A nanobody on the exposed helix of a GntR family transcriptional regulator

The most distinctive feature of this site is a tyrosine on a helix, its broad ring bordered by oily side chains and, a little further off, by charged ones. It belongs to a GntR family transcriptional regulator from a Bacillota bacterium, a member of a large family of bacterial DNA-binding proteins. The binder is a nanobody, a single antibody domain that reaches its target mainly through three loops, CDR1, CDR2 and CDR3. Both chains are numbered sequentially from their first residue.

Target sequence: MDIVLSSKSPLPIYKQIEECIKSDILSRKLKGDEPLPSIRQLASSLKISVITIKNAYEELEKDGFIYSCPGKGFYVCFFTEAQLRLYKKAIVKQTIENQMSYLRPMGISEEEIKDVFKNVK

Starting nanobody: QVQLQESGGGLVQAGGSLRLSCAASGTTFGIGPSGWYRQAPGKERELVASIFGRTLTDYADSVKGRFTISRDNAKNTVYLQMNSLKPEDTAVYYCAVEKAQRRESDPSSLYWGQGTQVTVSS

The two are predicted to dock like this:
Amino acid sequence: MDIVLSSKSPLPIYKQIEECIKSDILSRKLKGDEPLPSIRQLASSLKISVITIKNAYEELEKDGFIYSCPGKGFYVCFFTEAQLRLYKKAIVKQTIENQMSYLRPMGISEEEIKDVFKNVK
Amino acid sequence: QVQLQESGGGLVQAGGSLRLSCAASGTTFGIGPSGWYRQAPGKERELVASIFGRTLTDYADSVKGRFTISRDNAKNTVYLQMNSLKPEDTAVYYCAVEKAQRRESDPSSLYWGQGTQVTVSS
């Protein structure tokens, strides 16, 4: 598991960690029932506070990506391909809707946006 | 055993508001959708609102801007805030919750509430 943090990102550090782990789960780089590093191990490895890692792990658990076993640490939940596909579709939909809500008040027409999408690689 | 307790339905005049609650016991939320469906007499059950995790929301076009879905993981509860209610919103509203699956051997299930009536008078 490789976590890359960026000071240029607008996201708080804990959110960057959450998104990295989420991405690894969605891409199957982290598999179901796989152990995550302990909060202390990851905090030491990234040279950031334990509270920051704890917040990231708690958010992932609340969203159903990982689970805790008392005395043993945190593990990746099990997902079928169908579950991951549905979640990815929801991400795409929300991302596009957020961008449309940002663009519409600027007077950018739907035709202009559609034309740009024809050339997105 | 997963149990869903729905509440917050009732009779309200057009333009009014209701807040539906669906408290889940015996489970943790999964990554799949939790949400609300409704069924009016003589019609098919339709999705009203769904939420993946705490932030990825989806709404039927007929309720966008009027209804808000949210999730409180500490209380294991999904909420539907319904504002600017119209007579066409009259239906039985059903909560649906997907259980988190820890291991492949664990059971995976989508659970339904028994429904709560919402009636909007003109």
């Amino acid at each position: 598991m490789d976590i890359v943090l960026s000071s240029k990102s607008p996201l708080p550090i804990y959110k960057q960690i959450e998104e990295c782990i989420k991405s690894d789960i969605l891409s199957r780089k982290l598999k179901g029932d796989e152990p995550l590093p302990s909060i202390r191990q990851l905090a030491s490895s990234l040279k950031i506070s334990v509270i920051t890692i704890k917040n990231a792990y708690e958010e992932l658990e609340k969203d159903g990506f990982i689970y805790s076993c008392p005395g043993k640490g945190f593990y990746v939940c099990f997902f079928t391909e169908a579950q991951l596909r549905l979640y990815k579709k929801a991400i795409v939909k929300q991302t596009i809707e957020n961008q449309m809500s940002y663009l519409r008040p600027m007077g950018i027409s739907e035709e202009e946006i559609k034309d740009v999408f024809k050339n997105v690689k | 055993q997963v149990q869903l307790q729905e509440s917050g339905g009732g009779l309200v005049q057009a333009g009014g508001s209701l807040r539906l609650s669906c408290a889940a016991s015996g489970t943790t939320f999964g990554i799949g959708p939790s949400g609300w469906y409704r069924q009016a007499p003589g019609k098919e059950r339709e999705l009203v609102a769904s939420i993946f995790g705490r932030t990825l929301t989806d709404y039927a076009d007929s309720v966008k801007g009027r209804f808000t879905i949210s999730r409180d993981n500490a209380k294991n509860t999904v909420y539907l805030q319904m504002n600017s209610l119209k007579p066409e919103d009259t239906a039985v509203y059903y909560c649906a919750v997907e259980k988190a699956q820890r291991r492949e051997s664990d059971p995976s299930s989508l659970y339904w509430g028994q429904g709560t009536q919402v009636t909007v008078s003109s």

The tyrosine is the target's Tyr87. In the starting model, the binder's Ile31 (CDR1), Phe52 and Leu56 (both CDR2) packed against it. Nearby, the target offered Leu86, Ala90 and Ile91 on the helix and Phe65, Phe78 and Phe79 in loops. Charge lay around this patch: the binder's Arg54 paired with Glu59 and Asp63, and its Asp58 with Lys93. In CDR3, Gln101 and Arg102 both bonded through their backbones to the backbone of Phe78.

Every structure and every binding outcome described here was computed, not measured, and whether any of these designs truly binds is unknown. Each mutant was built from the best design so far, called the reference.

The first mutant, p.Ile31Leu with p.Arg102Ile, was built from the starting design. Toward the target, it was predicted to be a far weaker binder, and the reference stayed as it was. Ile31 had packed on Gly64, Phe65, Phe79, Gln83 and Tyr87, and Arg102 on Tyr67. The model could not place the mutant reliably, so its new contacts are unknown. Losing the charge at 102 may have mattered, but the edits were not separated.

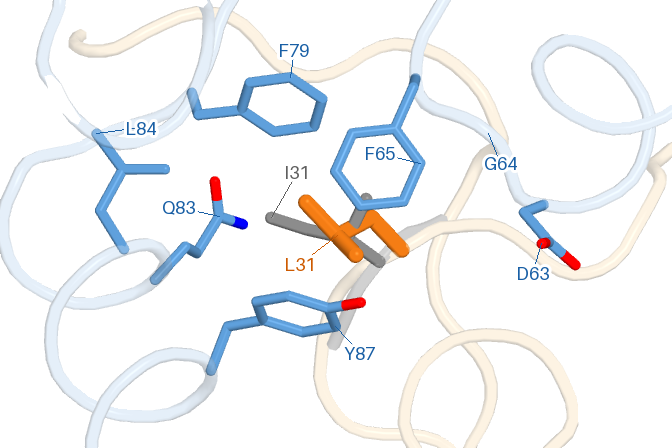
Close-up of p.Ile31Leu, with the old side chain gray, the new one orange, and target residues including Phe65, Phe79 and Tyr87 blue. Dashes in these pictures mark polar contacts in a single prediction; the text counts only contacts that most of the models share.

The next mutant carried p.Phe52Asn and p.Gly53Leu in CDR2 and p.Arg102Phe and p.Glu104Ala in CDR3. It was predicted to underperform the reference by a wide margin and was dropped. Phe52 had covered Leu86, Tyr87 and Ala90, while Glu104 had rested on Phe78. No dependable complex emerged. A polar asparagine probably suited the oily surface under Phe52 poorly, though any of the four edits could have contributed.

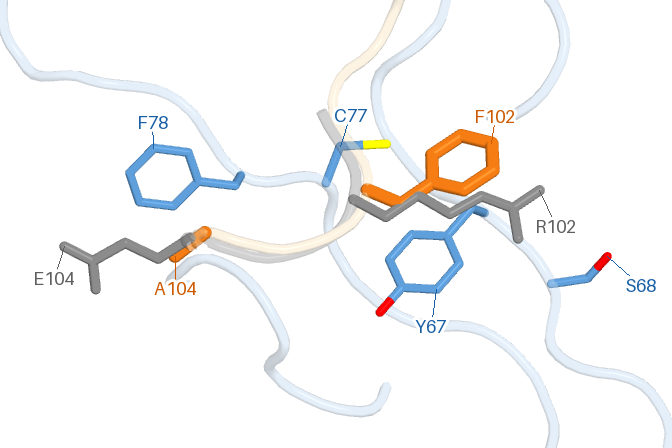
Close-up of p.Arg102Phe and p.Glu104Ala beside the target's Tyr67, Cys77 and Phe78.

Another mutant combined p.Thr57Asp and p.Asp58Tyr in CDR2 with p.Arg102Gly and p.Glu104Gln in CDR3. Its interface was modelled as much less stable, and the reference was kept. Asp58 had formed a salt bridge with the target's Lys93, which an uncharged tyrosine cannot do. That is a likely cost, but the model settled on no clear pose, and the separate effects remain unknown.

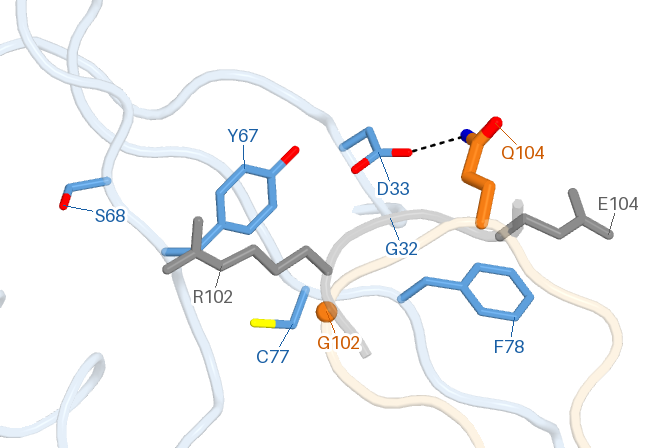
Close-up of p.Arg102Gly and p.Glu104Gln beside the target's Asp33, Tyr67 and Phe78.

Then came p.Gly53Asp with p.Arg54Gly, neighbours in CDR2. The predicted outcome was a plain loss of binding, and the reference did not change. Asp53 gained a hydrogen bond to Tyr87 and packed on it, but Gly54 had no side chain with which to keep Arg54's salt bridges to Glu59 and Asp63. That lost charge pairing may have outweighed the new contact. In CDR3, Arg102 also lost its bond to Phe78 and Arg103 its contact with Asp33.

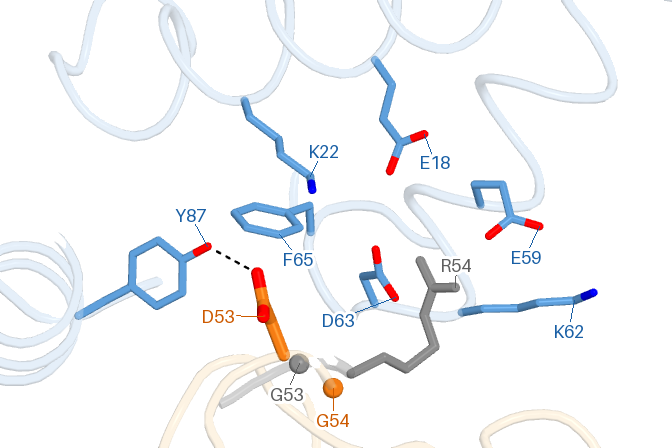
Close-up of p.Gly53Asp and p.Arg54Gly beside the target's Glu59, Asp63 and Tyr87.

A mutant with p.Ile31Leu, p.Arg54Lys, p.Leu56Val and p.Arg102Pro was built from the same reference. Toward the target, it was predicted to be far weaker, and it was not kept. Leu56 had packed on Tyr87, Ala90, Ile91 and Gln94, and the shorter valine may have filled that space less well. With four edits and no trustworthy pose, the cause cannot be assigned.

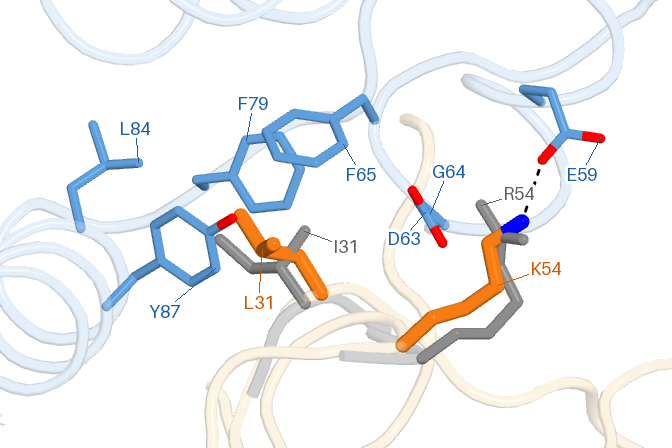
Close-up of p.Ile31Leu and p.Arg54Lys beside the target's Glu59, Asp63, Phe65 and Tyr87.

Two edits followed, p.Gly53Ser in CDR2 and p.Ala100Pro in CDR3. The mutant was predicted to outperform the reference and took its place. Ser53 made only slight contact with Asp63 and Tyr87, and residue 100 had no steady contact before or after. The contacts therefore do not explain the gain, which belongs to the pair. Proline may have helped by stiffening the loop.

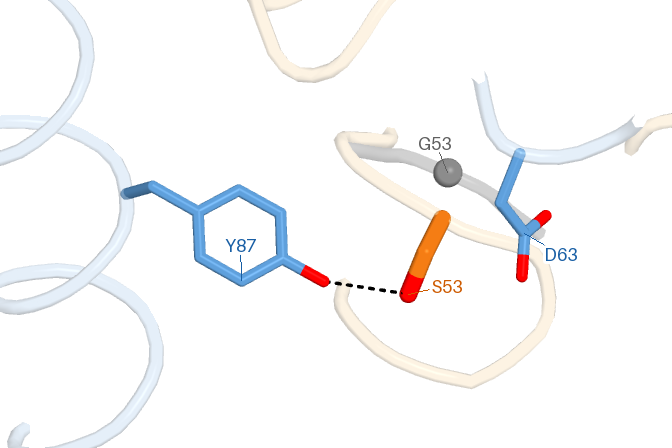
Close-up of p.Gly53Ser beside the target's Asp63 and Tyr87.

On this new reference, p.Gly30Ala and p.Ile31Val in CDR1 were joined by p.Leu56Lys and p.Tyr59Trp in CDR2. The interface was expected to be far less stable, and the reference stood. Leu56 had lain on an oily patch next to Lys93, where a lysine would bring both charge and repulsion. This is a plausible reason, but the mutant had no reliable pose and its edits were not tested singly.

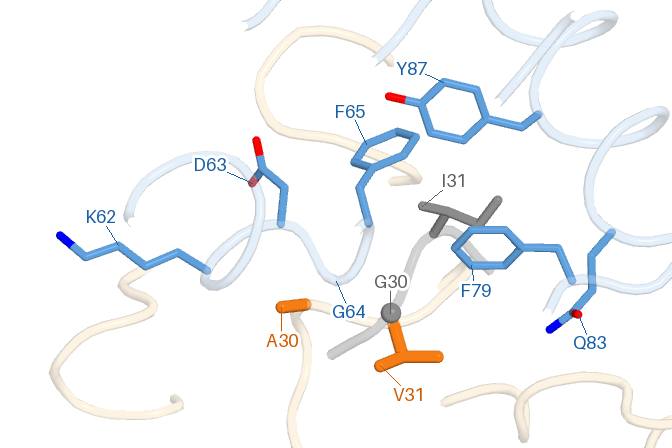
Close-up of p.Ile31Val and p.Gly30Ala, laid onto the earlier design's pose, beside the target's Lys62, Phe65 and Tyr87.

Next, p.Gly32Phe and p.Pro33Phe placed two aromatic residues side by side in CDR1. The computed outcome was no real change in binding, so the reference was retained. Phe32 packed on Phe65, Phe79 and Tyr87, but Ile31 lost its contacts with those same three residues. Phe33 did not keep Pro33's contact with Leu86. One oily side chain had apparently replaced another.

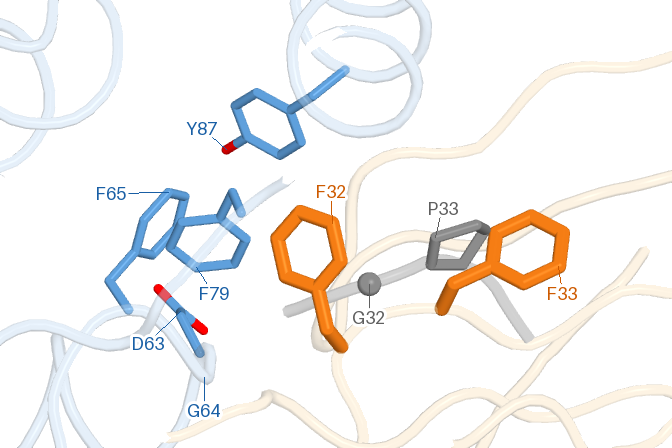
Close-up of p.Gly32Phe and p.Pro33Phe, with the old binder laid onto the new pose, beside the target's Phe65, Phe79 and Tyr87.

The same two edits returned with p.Phe29Arg in CDR1 and p.Glu98Leu in CDR3. Toward the target, this mutant was predicted to be the stronger binder, and it became the reference. The pose shifted. Arg29 formed a salt bridge with Glu61, Phe32 again took over from Ile31, Phe33 now packed on Leu86, and Leu98 packed on Gln83 in place of Glu98's hydrogen bond. Since the phenylalanine pair alone had changed little, the added pair probably helped, though its two members were not separated.

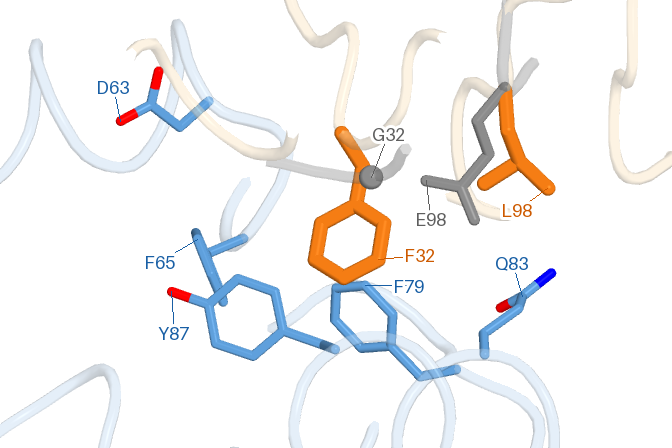
Close-up of p.Gly32Phe and p.Glu98Leu, with the old binder laid onto the new pose, beside the target's Phe65, Gln83 and Tyr87.

A single edit, p.Pro100Phe, was then made in CDR3. The mutant was predicted to underperform the reference badly and was set aside. Pro100 had packed on Cys77 and Phe79; Phe100 kept Cys77, lost Phe79 and reached Tyr67. These modest changes do not account for so large a loss. The bulk of the ring may have strained the loop.

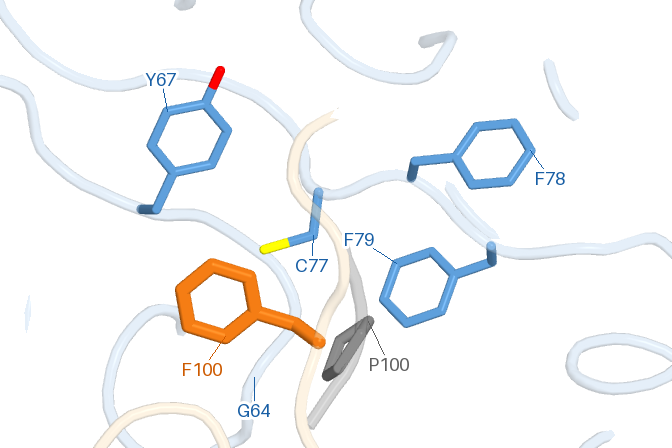
Close-up of p.Pro100Phe beside the target's Tyr67, Cys77 and Phe79.

In CDR2, p.Leu56Met was tested alone. The interface was modelled as about as stable as before, and the reference was kept. Met56 packed on the same four residues as Leu56: Tyr87, Ala90, Ile91 and Gln94. Both side chains are oily and similar in size, which fits the result.

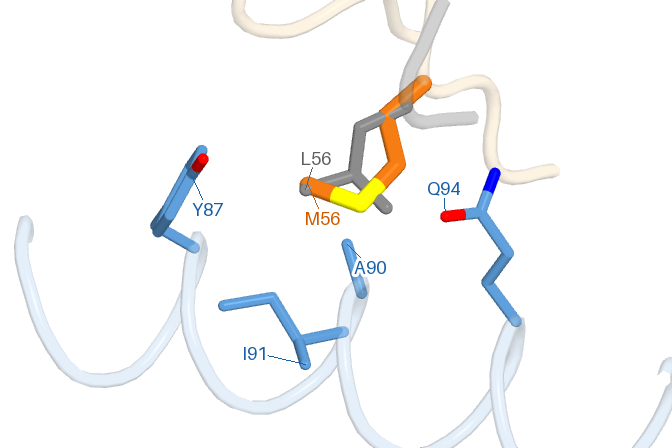
Close-up of p.Leu56Met beside the target's Tyr87, Ala90, Ile91 and Gln94.

Another single edit, p.Phe32Lys, changed CDR1. The predicted outcome was a severe loss of binding, and the mutant was rejected. Phe32 had lain against Phe65, Phe79 and Tyr87. A charged lysine is a poor match for three aromatic rings, which probably explains the loss, although the mutant's own pose was too uncertain to read.

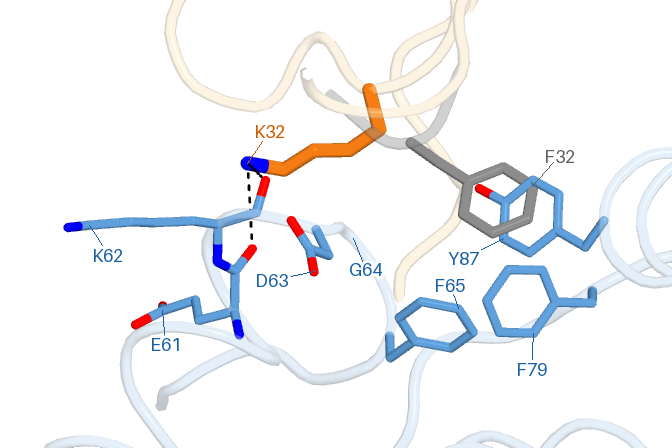
Close-up of p.Phe32Lys beside the target's Phe65, Phe79 and Tyr87.

One position along, p.Phe33Met was built from the reference. Toward the target, it was predicted to be the stronger binder, and it became the new reference. Its direct contact with Leu86 grew thinner, not fuller. Elsewhere, Ser53 gained a hydrogen bond to Asp63 and Gln101 packed on Phe78. The slimmer, more flexible methionine may have let the surrounding loops settle better.

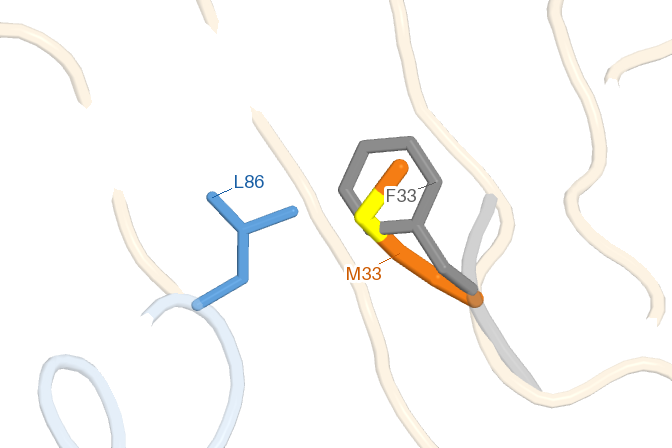
Close-up of p.Phe33Met beside the target's Leu86.

Four edits came together in p.Phe29Arg's reversal, p.Arg29Phe, with p.Phe32Arg, p.Leu98Gly and p.Pro100Ala. The mutant was predicted to fall far short of the reference, which remained in place. Arg32 gained hydrogen bonds to Gln83 and to the backbones of Gly64 and Phe78, but the salt bridge to Glu61 was gone, and Gly98 barely met Gln83. The added polar bonds evidently did not compensate in the model, though no single edit can be blamed.

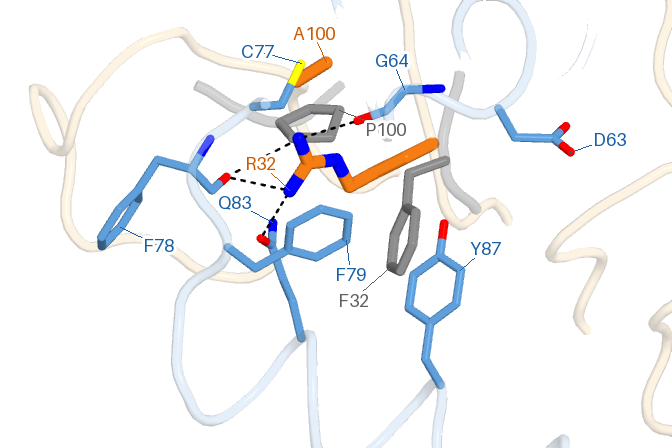
Close-up of p.Phe32Arg and p.Pro100Ala beside the target's Gly64, Phe79, Gln83 and Tyr87.

Alone in CDR1, p.Ile31Phe was tried next. The interface was predicted to be plainly less stable, and the reference was kept. Ile31 now met the target through a backbone bond to the backbone of Lys62, and Phe31 preserved it. The contacts do not explain the loss; the larger ring may simply have fitted less well.

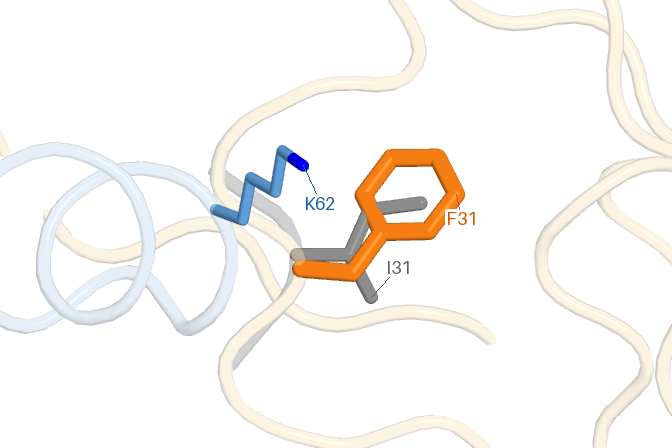
Close-up of p.Ile31Phe beside the target's Lys62.

The pair p.Phe32Gln in CDR1 and p.Arg102Leu in CDR3 followed. The expected outcome was a heavy loss of binding, and the reference was unchanged. Gln32 formed hydrogen bonds to Gly64 and Tyr87 but no longer packed on Phe65 or Tyr87. Leu102 still packed on Tyr67 but lost its backbone bond there. Polar glutamine was probably a weak substitute for an aromatic ring, with an unknown share due to residue 102.

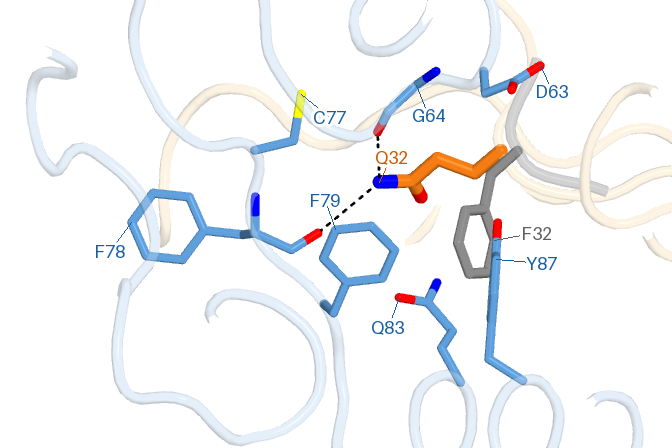
Close-up of p.Phe32Gln beside the target's Gly64, Phe79, Gln83 and Tyr87.

Another mutant joined p.Met33Gly in CDR1, p.Leu56Tyr and p.Tyr59Trp in CDR2, and p.Gln101Ile in CDR3. Toward the target, it was predicted to be much weaker, and it was not adopted. Gly33 lost touch with Leu86, and Tyr56 with Gln94. Trp59 added packing on Lys93 and Glu97, and Ile101 kept its contacts with Phe78. Ser53 lost its bond to Asp63. The bulk of Tyr56 may have disturbed CDR2, but the edits remain entangled.

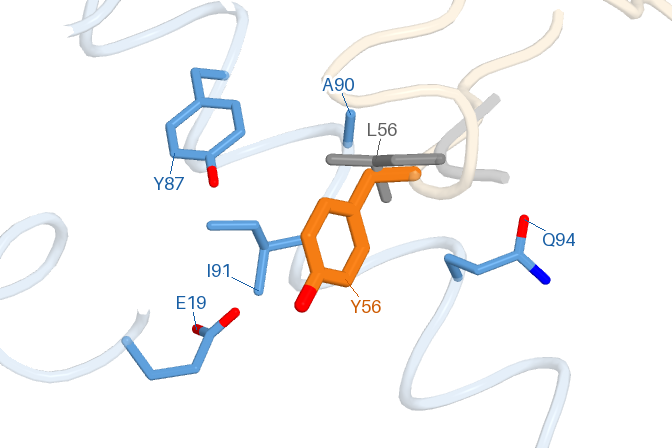
Close-up of p.Leu56Tyr beside the target's Tyr87, Ala90, Ile91 and Gln94.

The best design overall was therefore the p.Phe33Met mutant, predicted to bind far better than the starting nanobody. Against that start it carried p.Phe29Arg, p.Gly32Phe, p.Pro33Met, p.Gly53Ser, p.Glu98Leu and p.Ala100Pro.

Final nanobody: QVQLQESGGGLVQAGGSLRLSCAASGTTRGIFMSGWYRQAPGKERELVASIFSRTLTDYADSVKGRFTISRDNAKNTVYLQMNSLKPEDTAVYYCAVLKPQRRESDPSSLYWGQGTQVTVSS

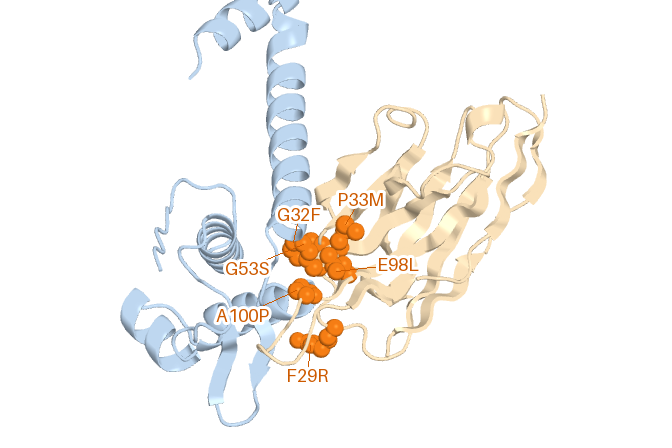
The whole final complex, with the target pale blue, the binder pale orange, and the side chains that differ from the start shown as orange spheres.

What this target wants, as far as the predictions show, is an oily centre with well-placed charges around it. They favor an aromatic residue at 32, against Phe65, Phe79 and Tyr87; lysine there failed alone, and arginine and glutamine failed in company. At 56 they favor leucine or methionine over Tyr87, Ala90 and Ile91, while valine, lysine and tyrosine appeared only in losing combinations. Phe52 belongs to the same oily surface and is best kept. Methionine suited 33 better than phenylalanine, and isoleucine suited 31 better than phenylalanine.

Around this centre, the predictions favor Arg29 facing Glu61, Asp58 facing Lys93, and Ser53 near Asp63, with less certainty because these residues were never tested alone. In CDR3, proline at 100 was clearly preferred to phenylalanine. Leu98 came in with a winning group, and every replacement of Arg102 fell within a losing one, so keeping both is the cautious choice. The main things to avoid are charge or polarity against the aromatic cluster, extra bulk at 31 or 100, and trusting a new hydrogen bond to repay lost oily contact.